# Mutating a minibinder against acylphosphatase

The target was a bacterial acylphosphatase.

Target sequence: MSRIMARVSGIVQGVGFRYFVIRKATAYGLRGYVRNCFDGDVEVEAEGDKLMLEQLIEDLGRGPICAKVKNVETEWFDDEKGYRTFTLET

Starting binder sequence: MSYELSPEARRIMKRAFGEDFLELERRYRRVARRAPNSPEARELYGALIDAADEFADLENGEPSERLRRRIFRRLRRLLREAERAAAAQ

Predicted starting complex, target first:
Amino acid sequence: MSRIMARVSGIVQGVGFRYFVIRKATAYGLRGYVRNCFDGDVEVEAEGDKLMLEQLIEDLGRGPICAKVKNVETEWFDDEKGYRTFTLET
Amino acid sequence: MSYELSPEARRIMKRAFGEDFLELERRYRRVARRAPNSPEARELYGALIDAADEFADLENGEPSERLRRRIFRRLRRLLREAERAAAAQ
């Protein structure tokens, strides 16, 4: 099991991005959170199966139809923090 | 820096609320200029972003009348709180 921390930049707040992430992460059996950052970015921390994490990163680069993703900065970890679910943070 | 909605988020909010949103946005910008770091202004901005997020996620792109009224009532309350906080500075 692996963990990622991702920072998504672009037109990503106010366009349904957090809901898009929750749907994908839940479908992939991943745990963690998604939140809007003060600077306009979206932060995603997810843990679970590495292949599913790789798929999530690909989805983050695309986003929902209203989003315009500029960059997805991702850091990988070999440990898990032990999240039980995937939540939307505010 | 002031907290401004992206062009896409603005379009979503204008579609949902029309001229009522434009007036709310004008008053919000005044608050943000007067008191850019106030907690009340930040809460209002977050609520604007949350509303746009929720409306953008709707399957047909149209909120129900009940949802629109509930969200707009909350935005108006937060705006008045932010205006009061800015006036107290």

All structures and outcomes here were computed, not measured, and real binding may differ.

## Round 1: S6N

S6N gave a better predicted binder and became the running best. In a binder loop, Ser6 had only grazed the target's Ile11 and Gln13. The longer asparagine rested against Ile11 and hydrogen-bonded to the Gln13 backbone, so its extra reach probably helped fasten the two loops together.

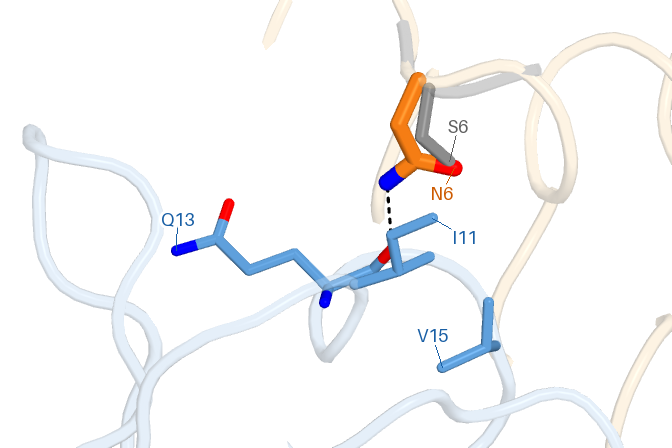
S6N, with the old side chain gray, the new one orange, and target Ile11, Gln13 and Val15 blue. Here and below, any dashes link polar atoms that lie close in one sampled model; the description keeps to bonds found in a majority of the models.

## Round 2: D57Y

D57Y ranked lower than the running best and was dropped. Asp57, in binder helix 3, had touched target Tyr19 and formed a salt bridge with Arg23. Tyrosine lay against both, but this neutral contact apparently could not replace the charge pair.

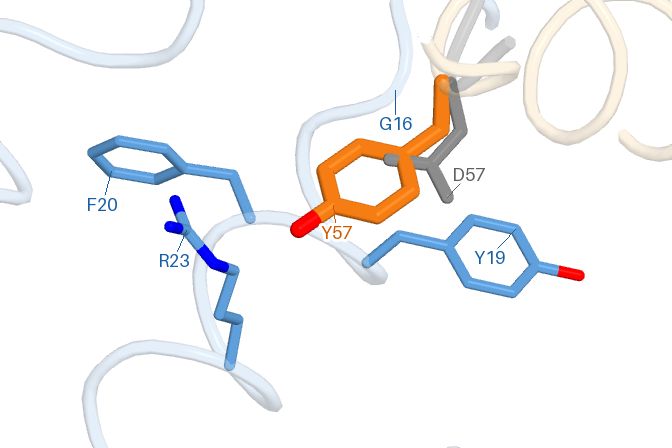
D57Y beside target Tyr19, Phe20 and Arg23.

## Round 3: E8Q, I49N, A52Q, D53L

Together, E8Q, I49N, A52Q and D53L were far inferior by the score and were discarded. No reliable complex was predicted. Binder Glu8, Ile49 and Ala52 had contacted target Ile11, Gln13 and Gly14 respectively, while Asp53 had hydrogen-bonded to the backbone of the same loop. Leucine cannot make those bonds, although the loss could not be assigned to one mutation.

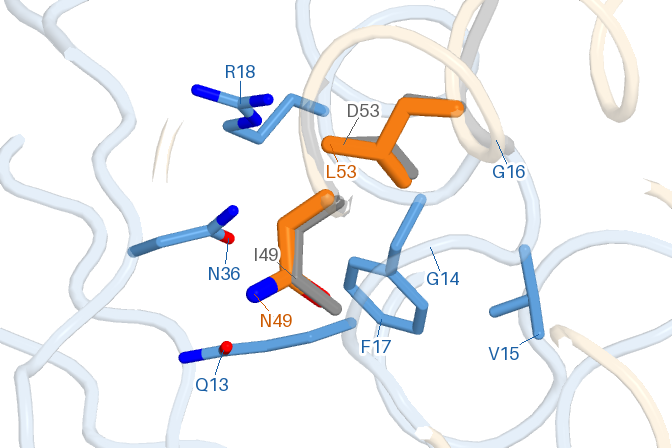
D53L and I49N laid onto the earlier pose, near target Gln13 to Arg18.

## Round 4: E8D, R42N, I49V, E54V

The combination of E8D, R42N, I49V and E54V ranked far lower and was not kept. Its placement on the target was uncertain. It shortened the binder side chains that had met target Ile11, Phe38 and Gln13, and removed an acid near Tyr19. Several small losses may have added up, or one may have dominated.

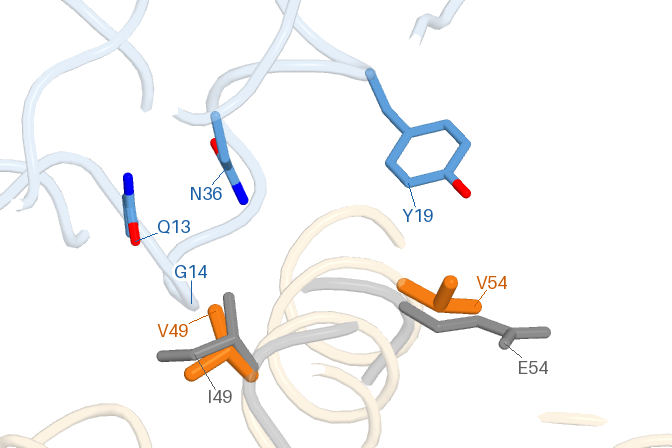
I49V and E54V with target Gln13, Gly14 and Tyr19.

## Round 5: A9R

A9R was predicted to diminish binding greatly and was rejected. Ala9, in binder helix 1, had sat against target Gly14, whereas the mutant had no dependable binding geometry. Glycine lets a partner approach its backbone closely, which probably left room for a methyl group but not for arginine.

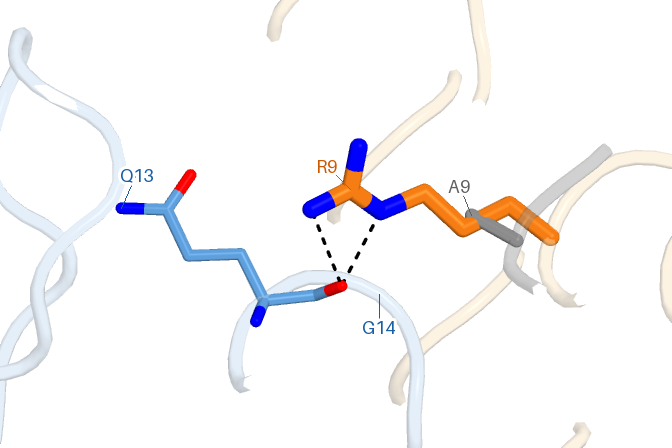
A9R next to target Gln13 and Gly14.

## Round 6: D53R

D53R made a much poorer predicted binder, leaving the running best unchanged. From helix 3, binder Asp53 had hydrogen-bonded to the backbone of target Gly14, Val15 and Gly16, touched Gly14 and Tyr19, and formed a salt bridge with Arg18. A carboxylate suits backbone NH groups beside a positive charge. Arginine, long and itself positive, presumably suited neither, and no convincing complex emerged.

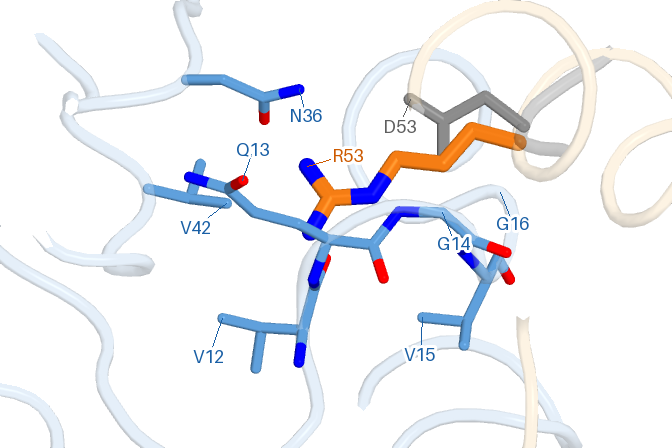
D53R superimposed on the earlier pose, with target Gly14, Val15, Gly16 and Asn36.

## Round 7: D53N

With D53N the design ranked far lower, so Asp53 stayed. The binder could no longer be placed with confidence. Asparagine is nearly the shape of aspartate but is neutral, and it trades an acceptor oxygen for a donor. This suggested that the target's Gly14 to Gly16 backbone and Arg18 favored the carboxylate itself.

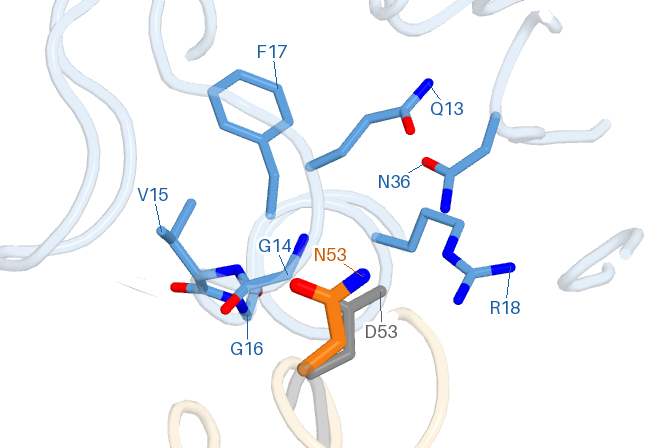
D53N on the earlier pose, beside target Gly14, Val15, Gly16 and Arg18.

## Round 8: I49S, A52V, D53R, A56E

A variant carrying I49S, A52V, D53R and A56E proved far inferior by the score and was set aside. It altered the face of helix 3 that had covered target Gln13 to Gly16, and it yielded no trustworthy pose. D53R alone had already caused a large drop, so little could be learned about the other mutations.

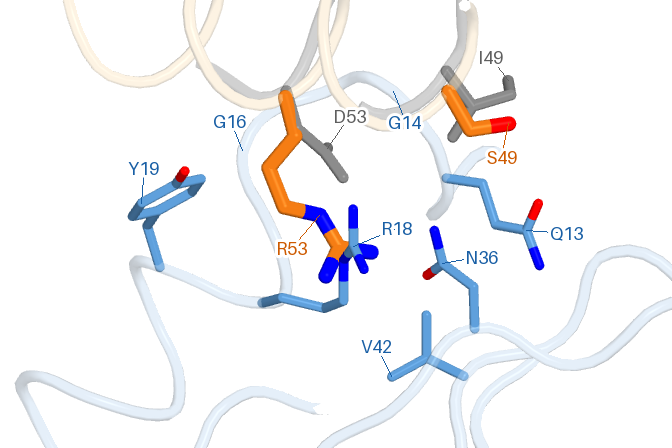
D53R and I49S overlaid on the earlier pose, near target Gln13, Gly14, Arg18 and Tyr19.

## Round 9: K14Q

K14Q ranked about level with the running best and was not adopted. Neither lysine nor glutamine at this helix 1 position touched the target consistently. Elsewhere, binder Tyr3 lost its contact with target Phe38, apparently at little cost.

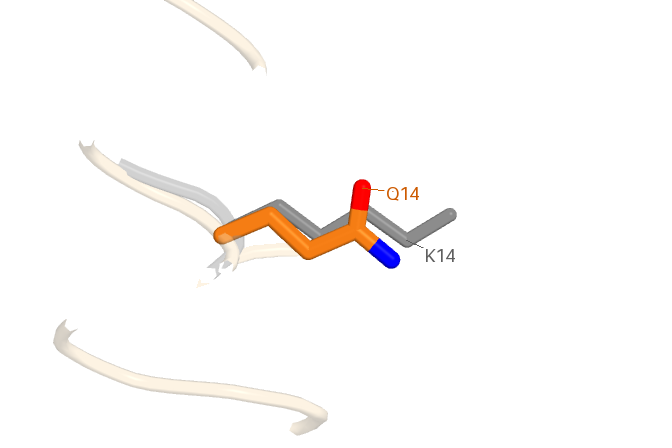
K14Q, with no target residue near enough to draw.

## Round 10: E8K, A9H, A52W, D53N

Combining E8K, A9H, A52W and D53N was predicted to diminish binding sharply, and none was retained. The bound arrangement was left unresolved. D53N had been damaging alone, and large rings in place of both binder alanines facing target Gly14 may have added crowding. The charge reversal beside target Ile11 could not be judged separately.

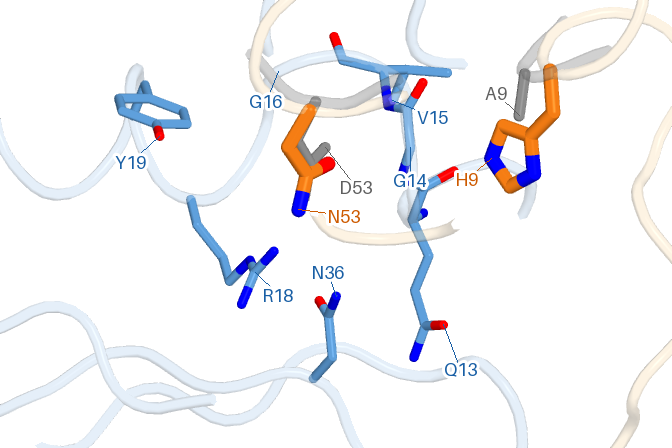
D53N and A9H placed on the earlier pose, with target Gln13 to Gly16 and Arg18.

## Round 11: A56D

A56D ranked far below the running best and was discarded. Binder Ala56 had made a nonpolar contact with target Val15, and the mutant gave no reliable pose. Burying a larger, charged group against valine would strip away its water without supplying a partner, a plausible cause of the drop.

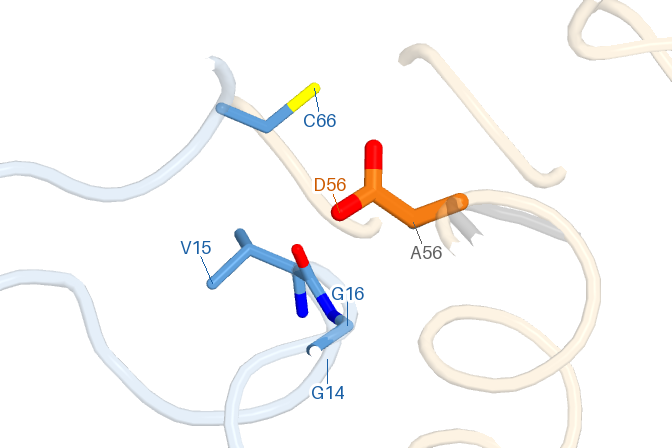
A56D laid onto the earlier pose, near target Val15 and Cys66.

## Round 12: A52L

A52L produced a far poorer predicted binder and was not carried forward. Binder Ala52 had nestled against target Gly14, but with leucine no clear docking was found. As at binder position 9, the space seemed too tight for a bulky side chain.

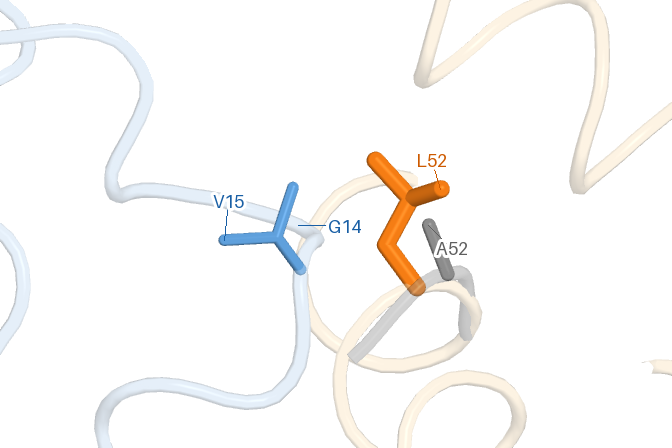
A52L on the earlier pose, facing target Gly14 and Val15.

## Round 13: D53A

By the score, D53A was far inferior, and Asp53 was again retained. Alanine could offer neither hydrogen bonds to the target loop nor a salt bridge to Arg18, and the predicted complex was unreliable. Since so small a residue was unlikely to clash, the missing carboxylate best explained the losses with arginine, asparagine and alanine alike.

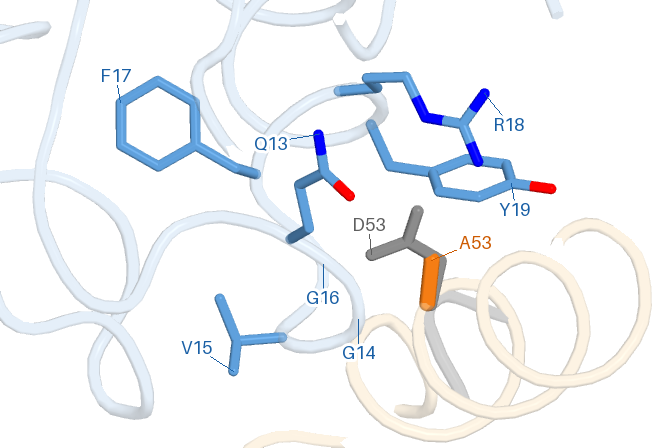
D53A superimposed on the earlier pose, with target Gln13 to Tyr19.

## Round 14: E8D, I12F, I49M, E54F

The set E8D, I12F, I49M and E54F ranked lower and was dropped. Binder Phe12 and Phe54 firmed up faint contacts with target Cys66 and Tyr19 respectively, Met49 still met target Gln13, and binder Glu59 gained a salt bridge to Arg23. However, neither Asp8 nor Asn6 of the binder now rested on target Ile11. That loss may have outweighed the gains, though no mutation was isolated.

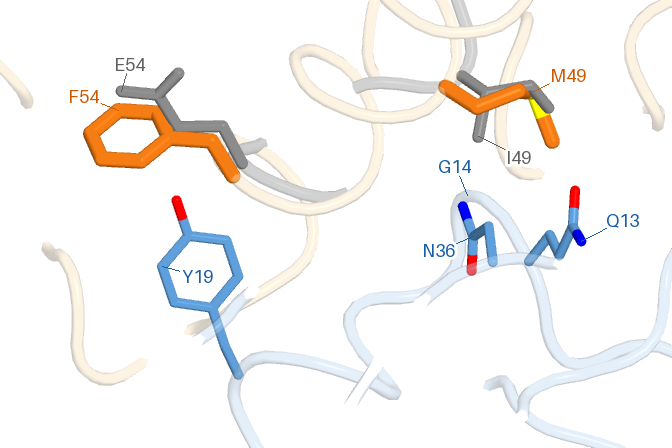
I49M and E54F beside target Gln13, Gly14 and Tyr19.

## Round 15: F55V

F55V was superior by the score and joined S6N in the running best. Neither side chain at this helix 3 position made lasting contact with the target, and binder Tyr3 came away from target Phe38. The contacts did not explain the gain.

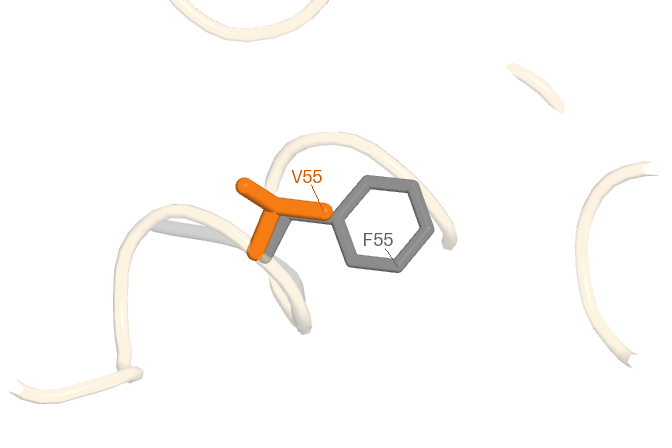
F55V, with no target residue within drawing range.

## Round 16: R11E, Y45F, A52S, F72L

R11E, Y45F, A52S and F72L were jointly predicted to boost binding, and all entered the running best. Binder Ser52 stayed against target Gly14 and added a hydrogen bond to its backbone, while binder Ile49 lost a contact with that glycine. The other mutated positions had no persistent target contact before or after. Serine, small enough to fit yet polar, offered a plausible explanation, but it was never tested alone.

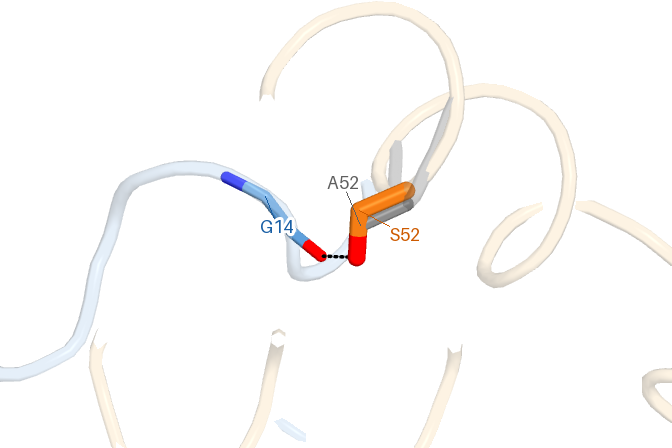
A52S next to target Gly14.

## Round 17: D57Y

Tried on the updated running best, D57Y was again a poorer predicted binder and was rejected. Tyrosine leaned on target Tyr19 and Arg23 but gave up the salt bridge to the latter. The repeat strengthened the inference that charge mattered more here than aromatic surface.

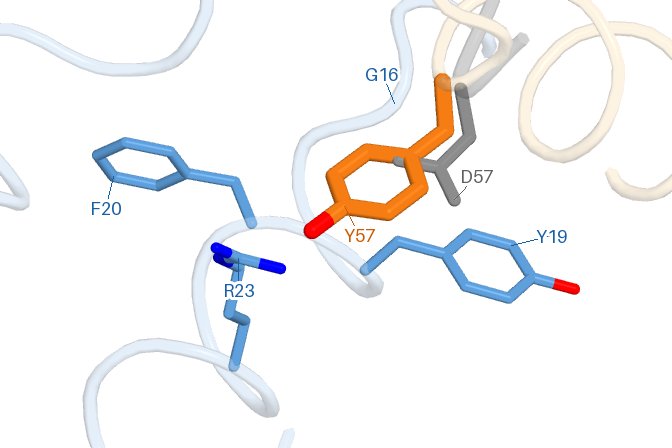
D57Y with target Gly16, Tyr19, Phe20 and Arg23.

## Round 18: E8I, I49V, A56L, D57K

With E8I, I49V, A56L and D57K, the design ranked far lower, and the running best stood. Binder Ile8 touched target Ile11, Val15 and Lys68, and Val49 still met Gln13. Binder Leu56 reached target Val15 and Cys66, while binder Ile12 lost Cys66. The salt bridges from binder Glu8 to Lys68 and from Asp57 to Arg23 were both gone, and Lys57 kept only the Tyr19 contact. Lost charge pairing probably contributed, though the individual effects were not separated.

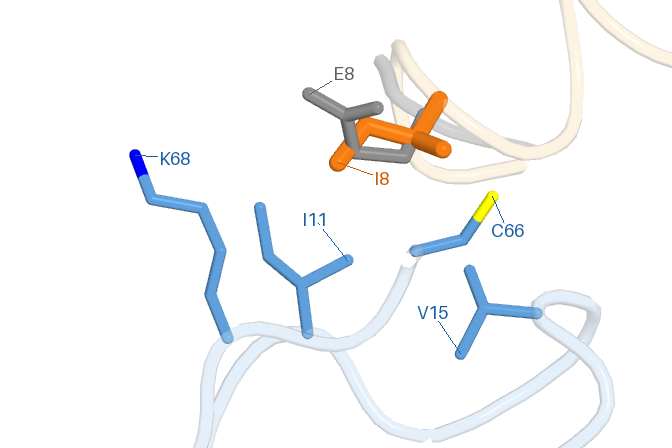
E8I among target Ile11, Val15, Cys66 and Lys68.

## The final design

The overall best came from round 16. It carried S6N, R11E, Y45F, A52S, F55V and F72L, ranked far higher than the start, and had a confidently predicted interface.

Final binder sequence: MSYELNPEAREIMKRAFGEDFLELERRYRRVARRAPNSPEARELFGALIDASDEVADLENGEPSERLRRRILRRLRRLLREAERAAAAQ

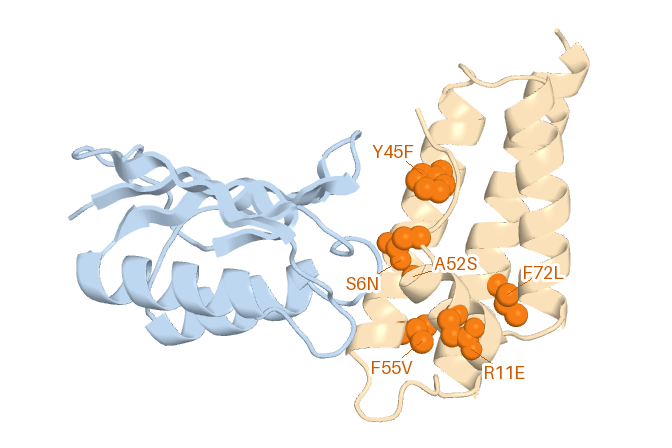
The final complex, with the target pale blue, the binder pale orange, and side chains that differ from the start as orange spheres.

## What this target wants from a binder

Above all, the predictions favored aspartate at binder position 53, engaging the backbone of target Gly14 to Gly16 and pairing with Arg18. Around it they favored small side chains: alanine at position 9 and serine or alanine at 52 against target Gly14, and alanine at 56 against Val15. Asparagine was preferred over serine at position 6, where it reached target Ile11 and the Gln13 backbone.

The best design also matched the target's positive residues with acids, pairing binder Asp57 with Arg23, Glu8 with Lys68 and Asp50 with Arg18, although of these only Asp57 was tested alone. Binder Ile12 on Val15 and Cys66, Ile49 on Gln13, Arg42 on Phe38, and Met1 on Phe38 and Asp39 completed the modelled interface, with their individual worth unknown.

The predictions disfavored removing the carboxylate at binder position 53 or 57, adding bulky side chains at 9 or 52, and placing an acid at 56. Variants that gained nonpolar contact while giving up salt bridges consistently ranked lower.